# Shaping a minibinder against a krill SAM domain-containing protein

Target, a SAM domain-containing protein from Meganyctiphanes norvegica: MSSEGNTDHPTECLFDFLKGIGLHHLGDYFRVLGCTYTKDLKLLEPQELNTIQLVSRRKLEKCIEHVPMQYEAPPPESSLGEYLRWYGLQHLEGFLNTIGVFTVNDIAYLHEEDLCLLRPVPRRRLLAASKQH

Starting minibinder, 78 residues: MKKIIKEFIKELRFLINEAYYIILLQFYFFAAAIKRGNKREAEKEFRRKVRKILRRFREALRELIRRYIEKFKEELKQ

Structure prediction before any mutation:
Amino acid sequence: MSSEGNTDHPTECLFDFLKGIGLHHLGDYFRVLGCTYTKDLKLLEPQELNTIQLVSRRKLEKCIEHVPMQYEAPPPESSLGEYLRWYGLQHLEGFLNTIGVFTVNDIAYLHEEDLCLLRPVPRRRLLAASKQH
Amino acid sequence: MKKIIKEFIKELRFLINEAYYIILLQFYFFAAAIKRGNKREAEKEFRRKVRKILRRFREALRELIRRYIEKFKEELKQ
Repeated sequence: MSSEGNTDHPTECLFDFLKGIGLHHLGDYFRVLGCTYTKDLKLLEPQELNTIQLVSRRKLEKCIEHVPMQYEAPPPESSLGEYLRWYGLQHLEGFLNTIGVFTVNDIAYLHEEDLCLLRPVPRRRLLAASKQH
Repeated sequence: MKKIIKEFIKELRFLINEAYYIILLQFYFFAAAIKRGNKREAEKEFRRKVRKILRRFREALRELIRRYIEKFKEELKQ
């Protein structure tokens, strides 16, 4: 089991992390953005961060400063479904099929605007993981 | 109930759920902009974003329906 990868990490559950740093009041907002993992907080953009009260935002940014952005590579020859499950994105498979994505290689042809209906964080996690591997 | 219909309902629920959350996110941005004193600009941006989201939802729904009509027609041939 990877202790530092992008897979499920009980000690890195987003809500528990937020509670531990006194920011659990932001939990609903992060759910709306589609955040699931602590690493997802590194995918937020300025508009999304500027919605947070200044001191809470600074505390958050400091507390995640050392969280790595690197995603662990999925097993080679993964099906689309296996690939998505590896990144906690299995719920996106049907939508991706509807826009013509059936294999992992097809992900490389997506543009961000193709995914505009998806919440920002799952969309960005999909694209970031794809670019790393 | 047919497997295809269950899958369609699942995917439809997904699209509705995503549209709901993205619109809710625009309310968060709207509230933040109001606090900064940009009420007229915030209202225009909110309406623009919601219209875009609804347009994208209708497009995705049309494609979903087309896909599942094709799946259903394929099942009837067998």

The site is mostly helical, with a loop carrying target Cys116 to Arg119. The binder's first helix runs from target Phe95, past that loop, to target Val32 and Thr51. Its second helix lies beside target Glu113 and Thr98.

All structures and binding effects here are computed predictions, not laboratory measurements. Each mutant is made from the best design so far and compared with it. Residues belong to the binder unless marked as the target's.

## Contacts along both helices

Q: Does the binder bind better with leucine 25 to histidine, glutamate 63 to aspartate and leucine 64 to glutamine?

A: No, predicted binding is worse. Leu25 rests against target Val32, Leu33 and Pro120, whereas histidine meets target Leu33 and Glu48, suggesting a poorer fit to this nonpolar patch. The shorter Asp63 also draws back from target Thr98.

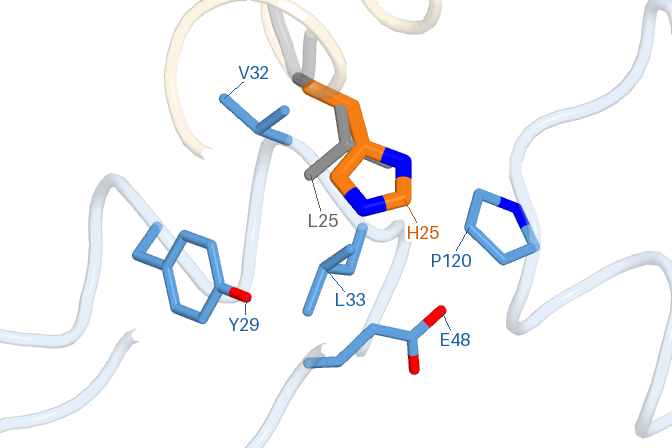
Leucine 25 to histidine, with the old side chain gray, the new one orange and target residues, including Val32, Leu33 and Pro120, blue. These views use one predicted model apiece and draw its polar contacts as dashes; the text follows the consensus of the predictions, so the two can differ.

Q: How is the favourability of binding affected by tyrosine 28 to tryptophan, alanine 60 to serine and glutamate 63 to serine?

A: It goes down in the prediction. Trp28 keeps tyrosine's partners, target Tyr29 and Val32. Ser63 hydrogen-bonds to the backbone of target Thr98, but Arg67 loses its own bond to that residue and its contact with target Asn97, which may outweigh the gain.

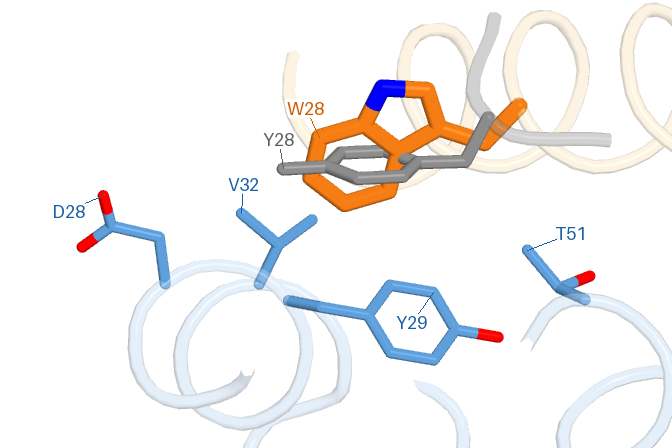
Tyrosine 28 to tryptophan, beside target Tyr29 and Val32.

Q: If I introduce phenylalanine 14 to leucine and leucine 24 to alanine, does binding go down?

A: Yes, predicted binding drops sharply. Phe14 nestles among target His91, Leu92, Phe95 and Leu118, while leucine reaches only the histidine. Ala24 still meets target Val32, so an underfilled pocket at position 14 is the likelier cause.

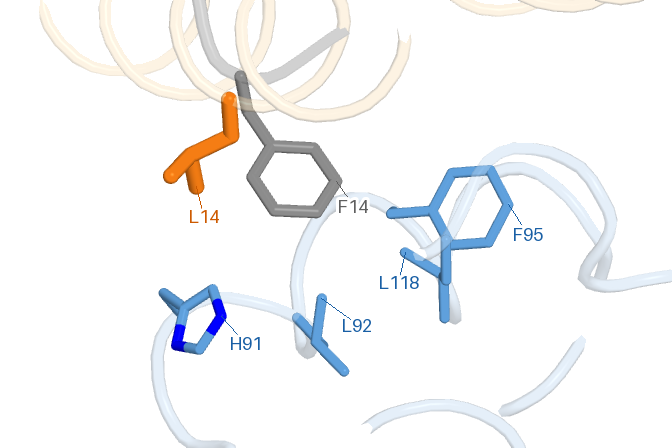
Phenylalanine 14 to leucine, with target His91, Leu92, Phe95 and Leu118.

Q: Is binding better with glutamate 11 to serine and arginine 56 to tyrosine?

A: No, it is predicted to be about the same. Ser11 lets go of target Gly94, and Tyr56 keeps target Cys116 but loses the backbone hydrogen bond to target Glu113. Arg67 loses its hydrogen bonds too, so these polar links seem dispensable here.

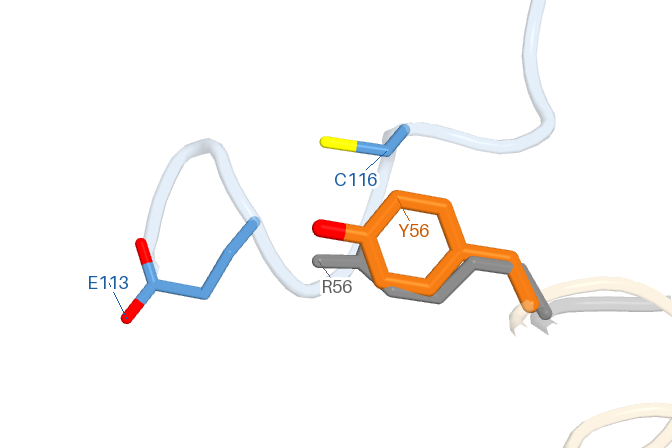
Arginine 56 to tyrosine, near target Glu113 and Cys116.

Q: How do leucine 15 to phenylalanine and alanine 19 to leucine affect the favourability of binding?

A: It is essentially unaffected in the model. Phe15 adds target Gly94 and Thr98 to leucine's contact with target Phe95, while Leu19 finds no lasting partner. Contacts lost by Glu11, Phe14 and Ile22 may cancel the gain.

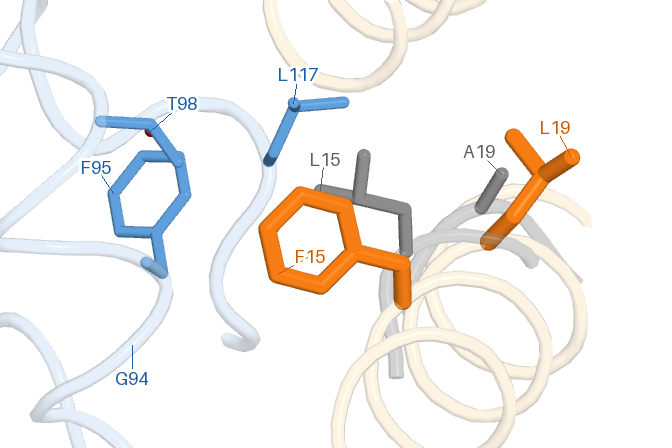
Leucine 15 to phenylalanine and alanine 19 to leucine, with target Phe95, Thr98 and Leu117.

Q: Does binding go down with phenylalanine 14 to tyrosine, alanine 19 to proline and leucine 25 to phenylalanine?

A: Yes, it is predicted to fall steeply. The binder cannot be placed reliably, leaving no new contacts to interpret. Proline lacks a backbone amide hydrogen and may disrupt the first helix, though the other substitutions both alter nonpolar contact sites.

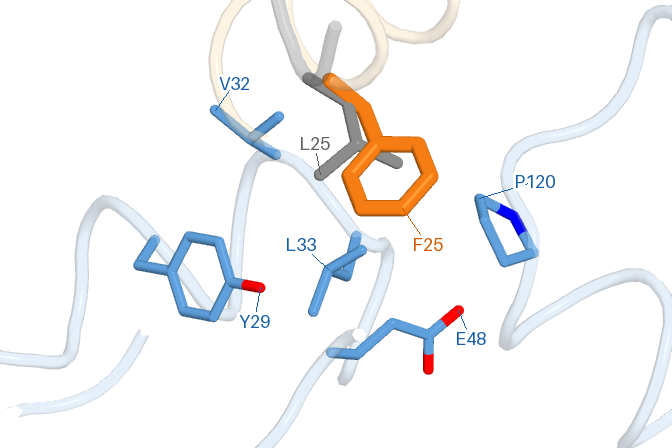
Leucine 25 to phenylalanine, with target Val32, Leu33 and Pro120.

Q: Does the binder do better with glutamate 11 to aspartate, arginine 56 to alanine and phenylalanine 57 to histidine?

A: No, computed binding is about the same. Asp11 only grazes target Gly94, and position 56 gives up target Glu113 and Cys116. Both Ala56 and His57 settle against target Leu117, perhaps compensating.

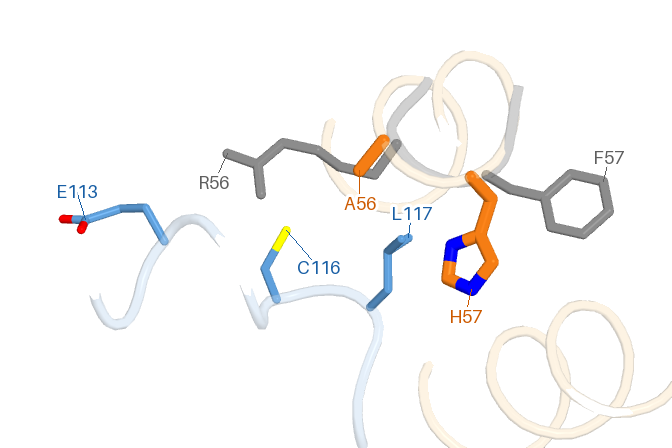
Arginine 56 to alanine and phenylalanine 57 to histidine, near target Glu113, Cys116 and Leu117.

Q: What happens to the favourability of binding with leucine 25 to isoleucine, tyrosine 28 to phenylalanine and phenylalanine 29 to methionine?

A: It is predicted to go down, so the starting sequence remains the best design so far. Ile25 retains leucine's partners, Phe28 loses target Val32, and Met29 adds target Thr51. These small shifts do not clearly explain the decline.

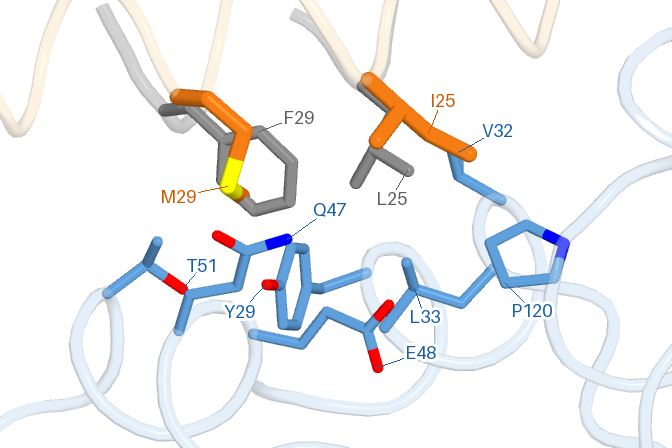
Leucine 25 to isoleucine and phenylalanine 29 to methionine, with target Leu33, Gln47, Glu48 and Thr51.

## Around target Phe95 and Thr98

Q: If I introduce alanine 60 to aspartate and arginine 67 to tyrosine, does binding go down?

A: No, predicted binding goes up, and both substitutions are carried forward. On the second helix, Tyr67 trades arginine's hydrogen bonds for contact with target Asn97, Thr98 and Phe102, a surface that plausibly suits a broad ring. Asp60 reaches target Phe95 and Leu117, where alanine made little contact. Either substitution could be responsible.

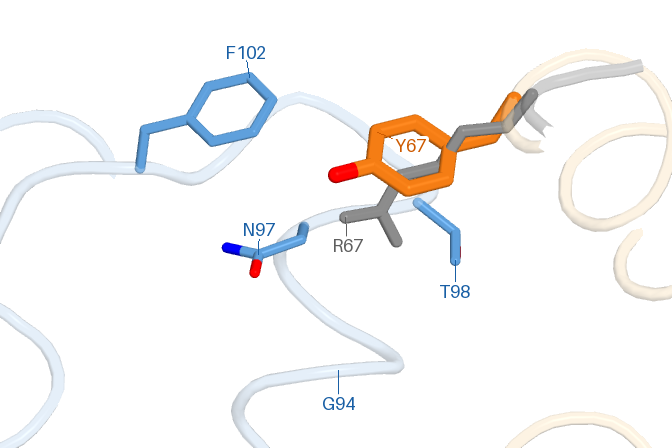
Arginine 67 to tyrosine, beside target Asn97, Thr98 and Phe102.

Q: Does the binder bind better with phenylalanine 14 to tyrosine and phenylalanine 29 to histidine?

A: No, it is predicted to bind far worse. Tyr14 meets target His91 and Leu92 but loses target Phe95 and Leu118, perhaps because its hydroxyl is costly to bury among nonpolar groups. His29 keeps target Gln47 but loses target Glu48.

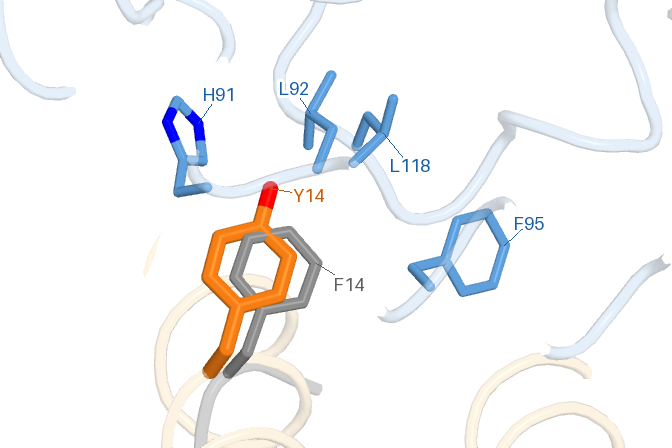
Phenylalanine 14 to tyrosine, with target His91, Leu92, Phe95 and Leu118.

Q: How is the favourability of binding affected by glutamate 11 to valine, alanine 32 to asparagine and glycine 37 to glutamate?

A: It hardly changes in the prediction. Val11 replaces a backbone hydrogen bond to target Phe95 with simple packing. Asn32 meets target Thr51 as alanine does, and loop position 37 still has no stable target partner.

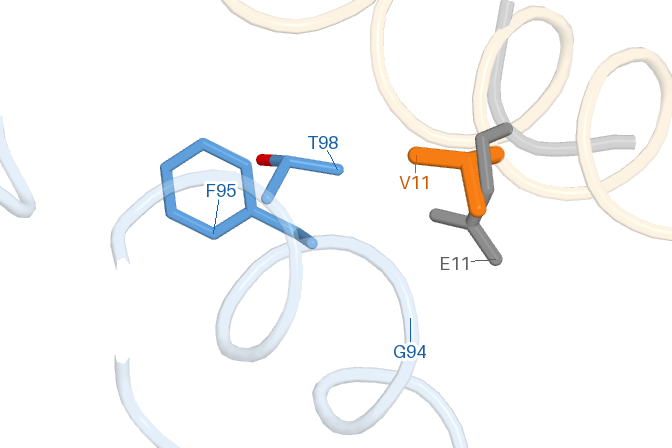
Glutamate 11 to valine, near target Gly94 and Phe95.

## Around target Glu113 to Arg119

Q: Does binding go down if I change tyrosine 21 to tryptophan and aspartate 60 to tyrosine?

A: No, modelled binding holds steady, and the mutant is not kept. Trp21 adds target Arg31, while Tyr60 adds target Ile99 and a hydrogen bond to the backbone of target Asp114. Arg56 loses its contact with that aspartate. Extra contacts evidently need not improve a prediction.

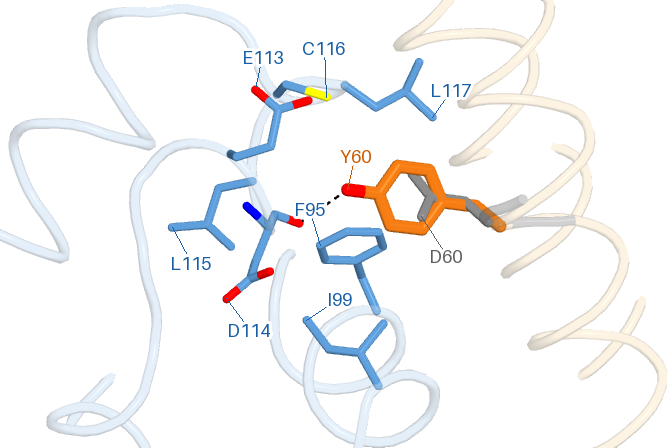
Aspartate 60 to tyrosine, with target Phe95, Ile99, Asp114 and Leu117.

Q: Is binding better with arginine 56 to leucine, glutamate 59 to arginine and glutamate 63 to histidine?

A: Yes, predicted binding is better, and this mutant becomes the best design so far. Leu56 keeps target Cys116 but releases target Glu113 and Asp114. Arg59 now hydrogen-bonds to both their backbones, whereas glutamate had no lasting contact; a positive side chain plausibly suits this acidic stretch. His63 gains target Ile99, so the credit may be shared.

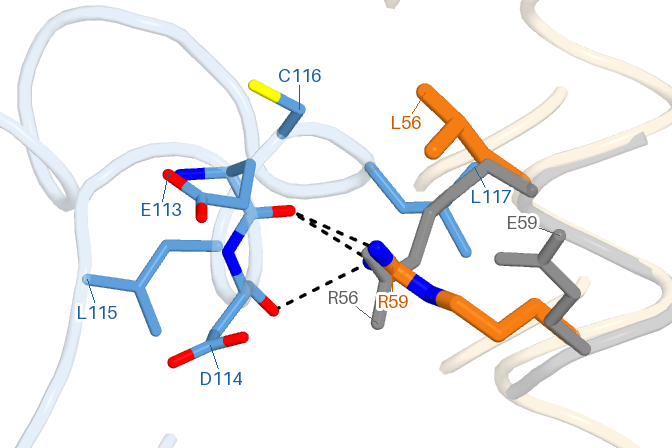
Arginine 56 to leucine and glutamate 59 to arginine, near target Glu113, Asp114 and Cys116.

Q: How do leucine 15 to methionine, glutamate 18 to aspartate and phenylalanine 57 to tryptophan affect the favourability of binding?

A: It goes down greatly in the model. Asp18 keeps the salt bridge to target Arg119 but loses the bond to its backbone and the contacts with target Leu117 and Leu118, probably for lack of reach. Met15 leaves target Phe95, and Phe14 loses its nonpolar partners, while Trp57 stays on target Leu117.

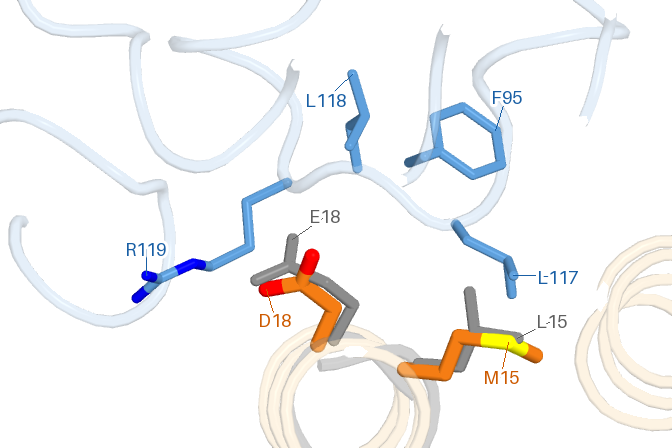
Glutamate 18 to aspartate and leucine 15 to methionine, with target Phe95, Leu117, Leu118 and Arg119.

Q: If I introduce glutamate 18 to tryptophan, phenylalanine 29 to threonine and arginine 59 to histidine, does binding go down?

A: Yes, a large drop is predicted. No trustworthy bound arrangement emerges, so the cause is uncertain. Tryptophan cannot reproduce Glu18's salt bridge to target Arg119, and histidine may be too short to replace Arg59.

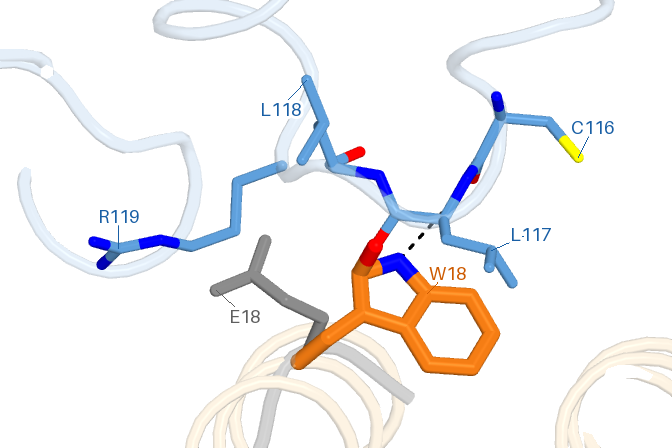
Glutamate 18 to tryptophan, with target Leu117, Leu118 and Arg119.

## The flanks near target Phe102 and Tyr29

Q: Does the binder bind better with glutamate 11 to aspartate, leucine 24 to phenylalanine and tyrosine 67 to glutamate?

A: No, it is expected to bind worse. Glu67 keeps target Thr98 but loses target Asn97 and Phe102, consistent with a useful role for the ring. Asp11 also loses the backbone bond to target Phe95, while Phe24 still meets target Val32.

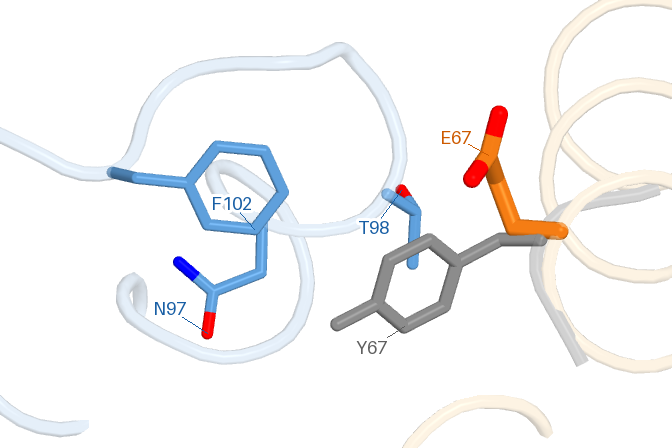
Tyrosine 67 to glutamate, beside target Asn97, Thr98 and Phe102.

Q: How is the favourability of binding affected by glutamate 11 to methionine, tyrosine 28 to phenylalanine and arginine 59 to histidine?

A: It is computed to go down. His59 loses the backbone bonds to target Glu113 and Asp114, and Met11 loses the one to target Phe95. New contacts from Met11 to target Thr98 and from Phe28 to target Val32 apparently fail to compensate.

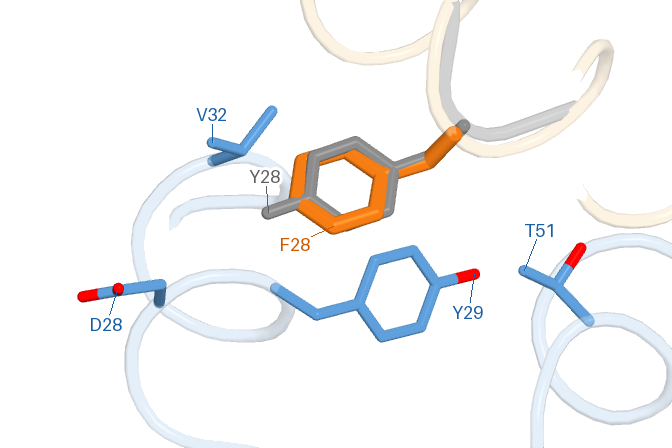
Tyrosine 28 to phenylalanine, beside target Tyr29 and Val32.

## The whole interface

The best design overall, predicted to bind better than the start, combines arginine 56 to leucine, glutamate 59 to arginine, alanine 60 to aspartate, glutamate 63 to histidine and arginine 67 to tyrosine, all on the second helix.

Final sequence: MKKIIKEFIKELRFLINEAYYIILLQFYFFAAAIKRGNKREAEKEFRRKVRKILRLFRRDLRHLIRYYIEKFKEELKQ

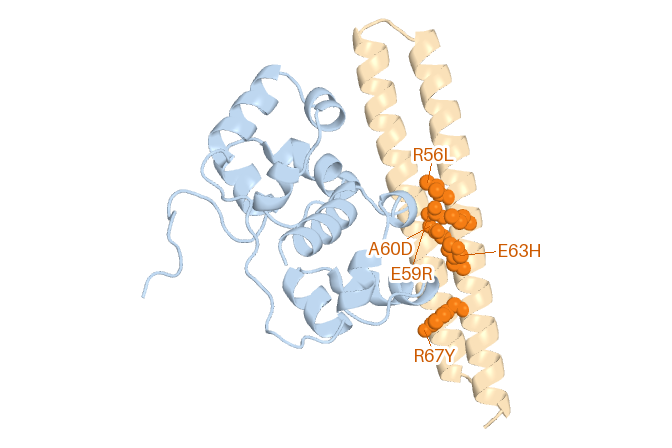
The final complex, with the target pale blue, the binder pale orange and side chains that differ from the start as orange spheres.

Because substitutions come in groups, the preferences of single positions are inferences. On the first helix, the predictions favour phenylalanine at 14, against target Leu92, Phe95 and Leu118, and glutamate at 18, long enough to engage both the charge and the backbone of target Arg119. They also favour keeping nonpolar Leu25 and aromatic Tyr28 and Phe29.

On the second helix, they favour a long, positive hydrogen-bond donor at 59 for target Glu113 and Asp114, and an aromatic ring at 67 near target Phe102, accompanied by Leu56, Asp60 and His63. Positions 11 and 56 appear more tolerant. The predictions argue against shrinking Phe14 or giving it a hydroxyl, shortening Glu18 or removing its charge, and placing proline within the first helix.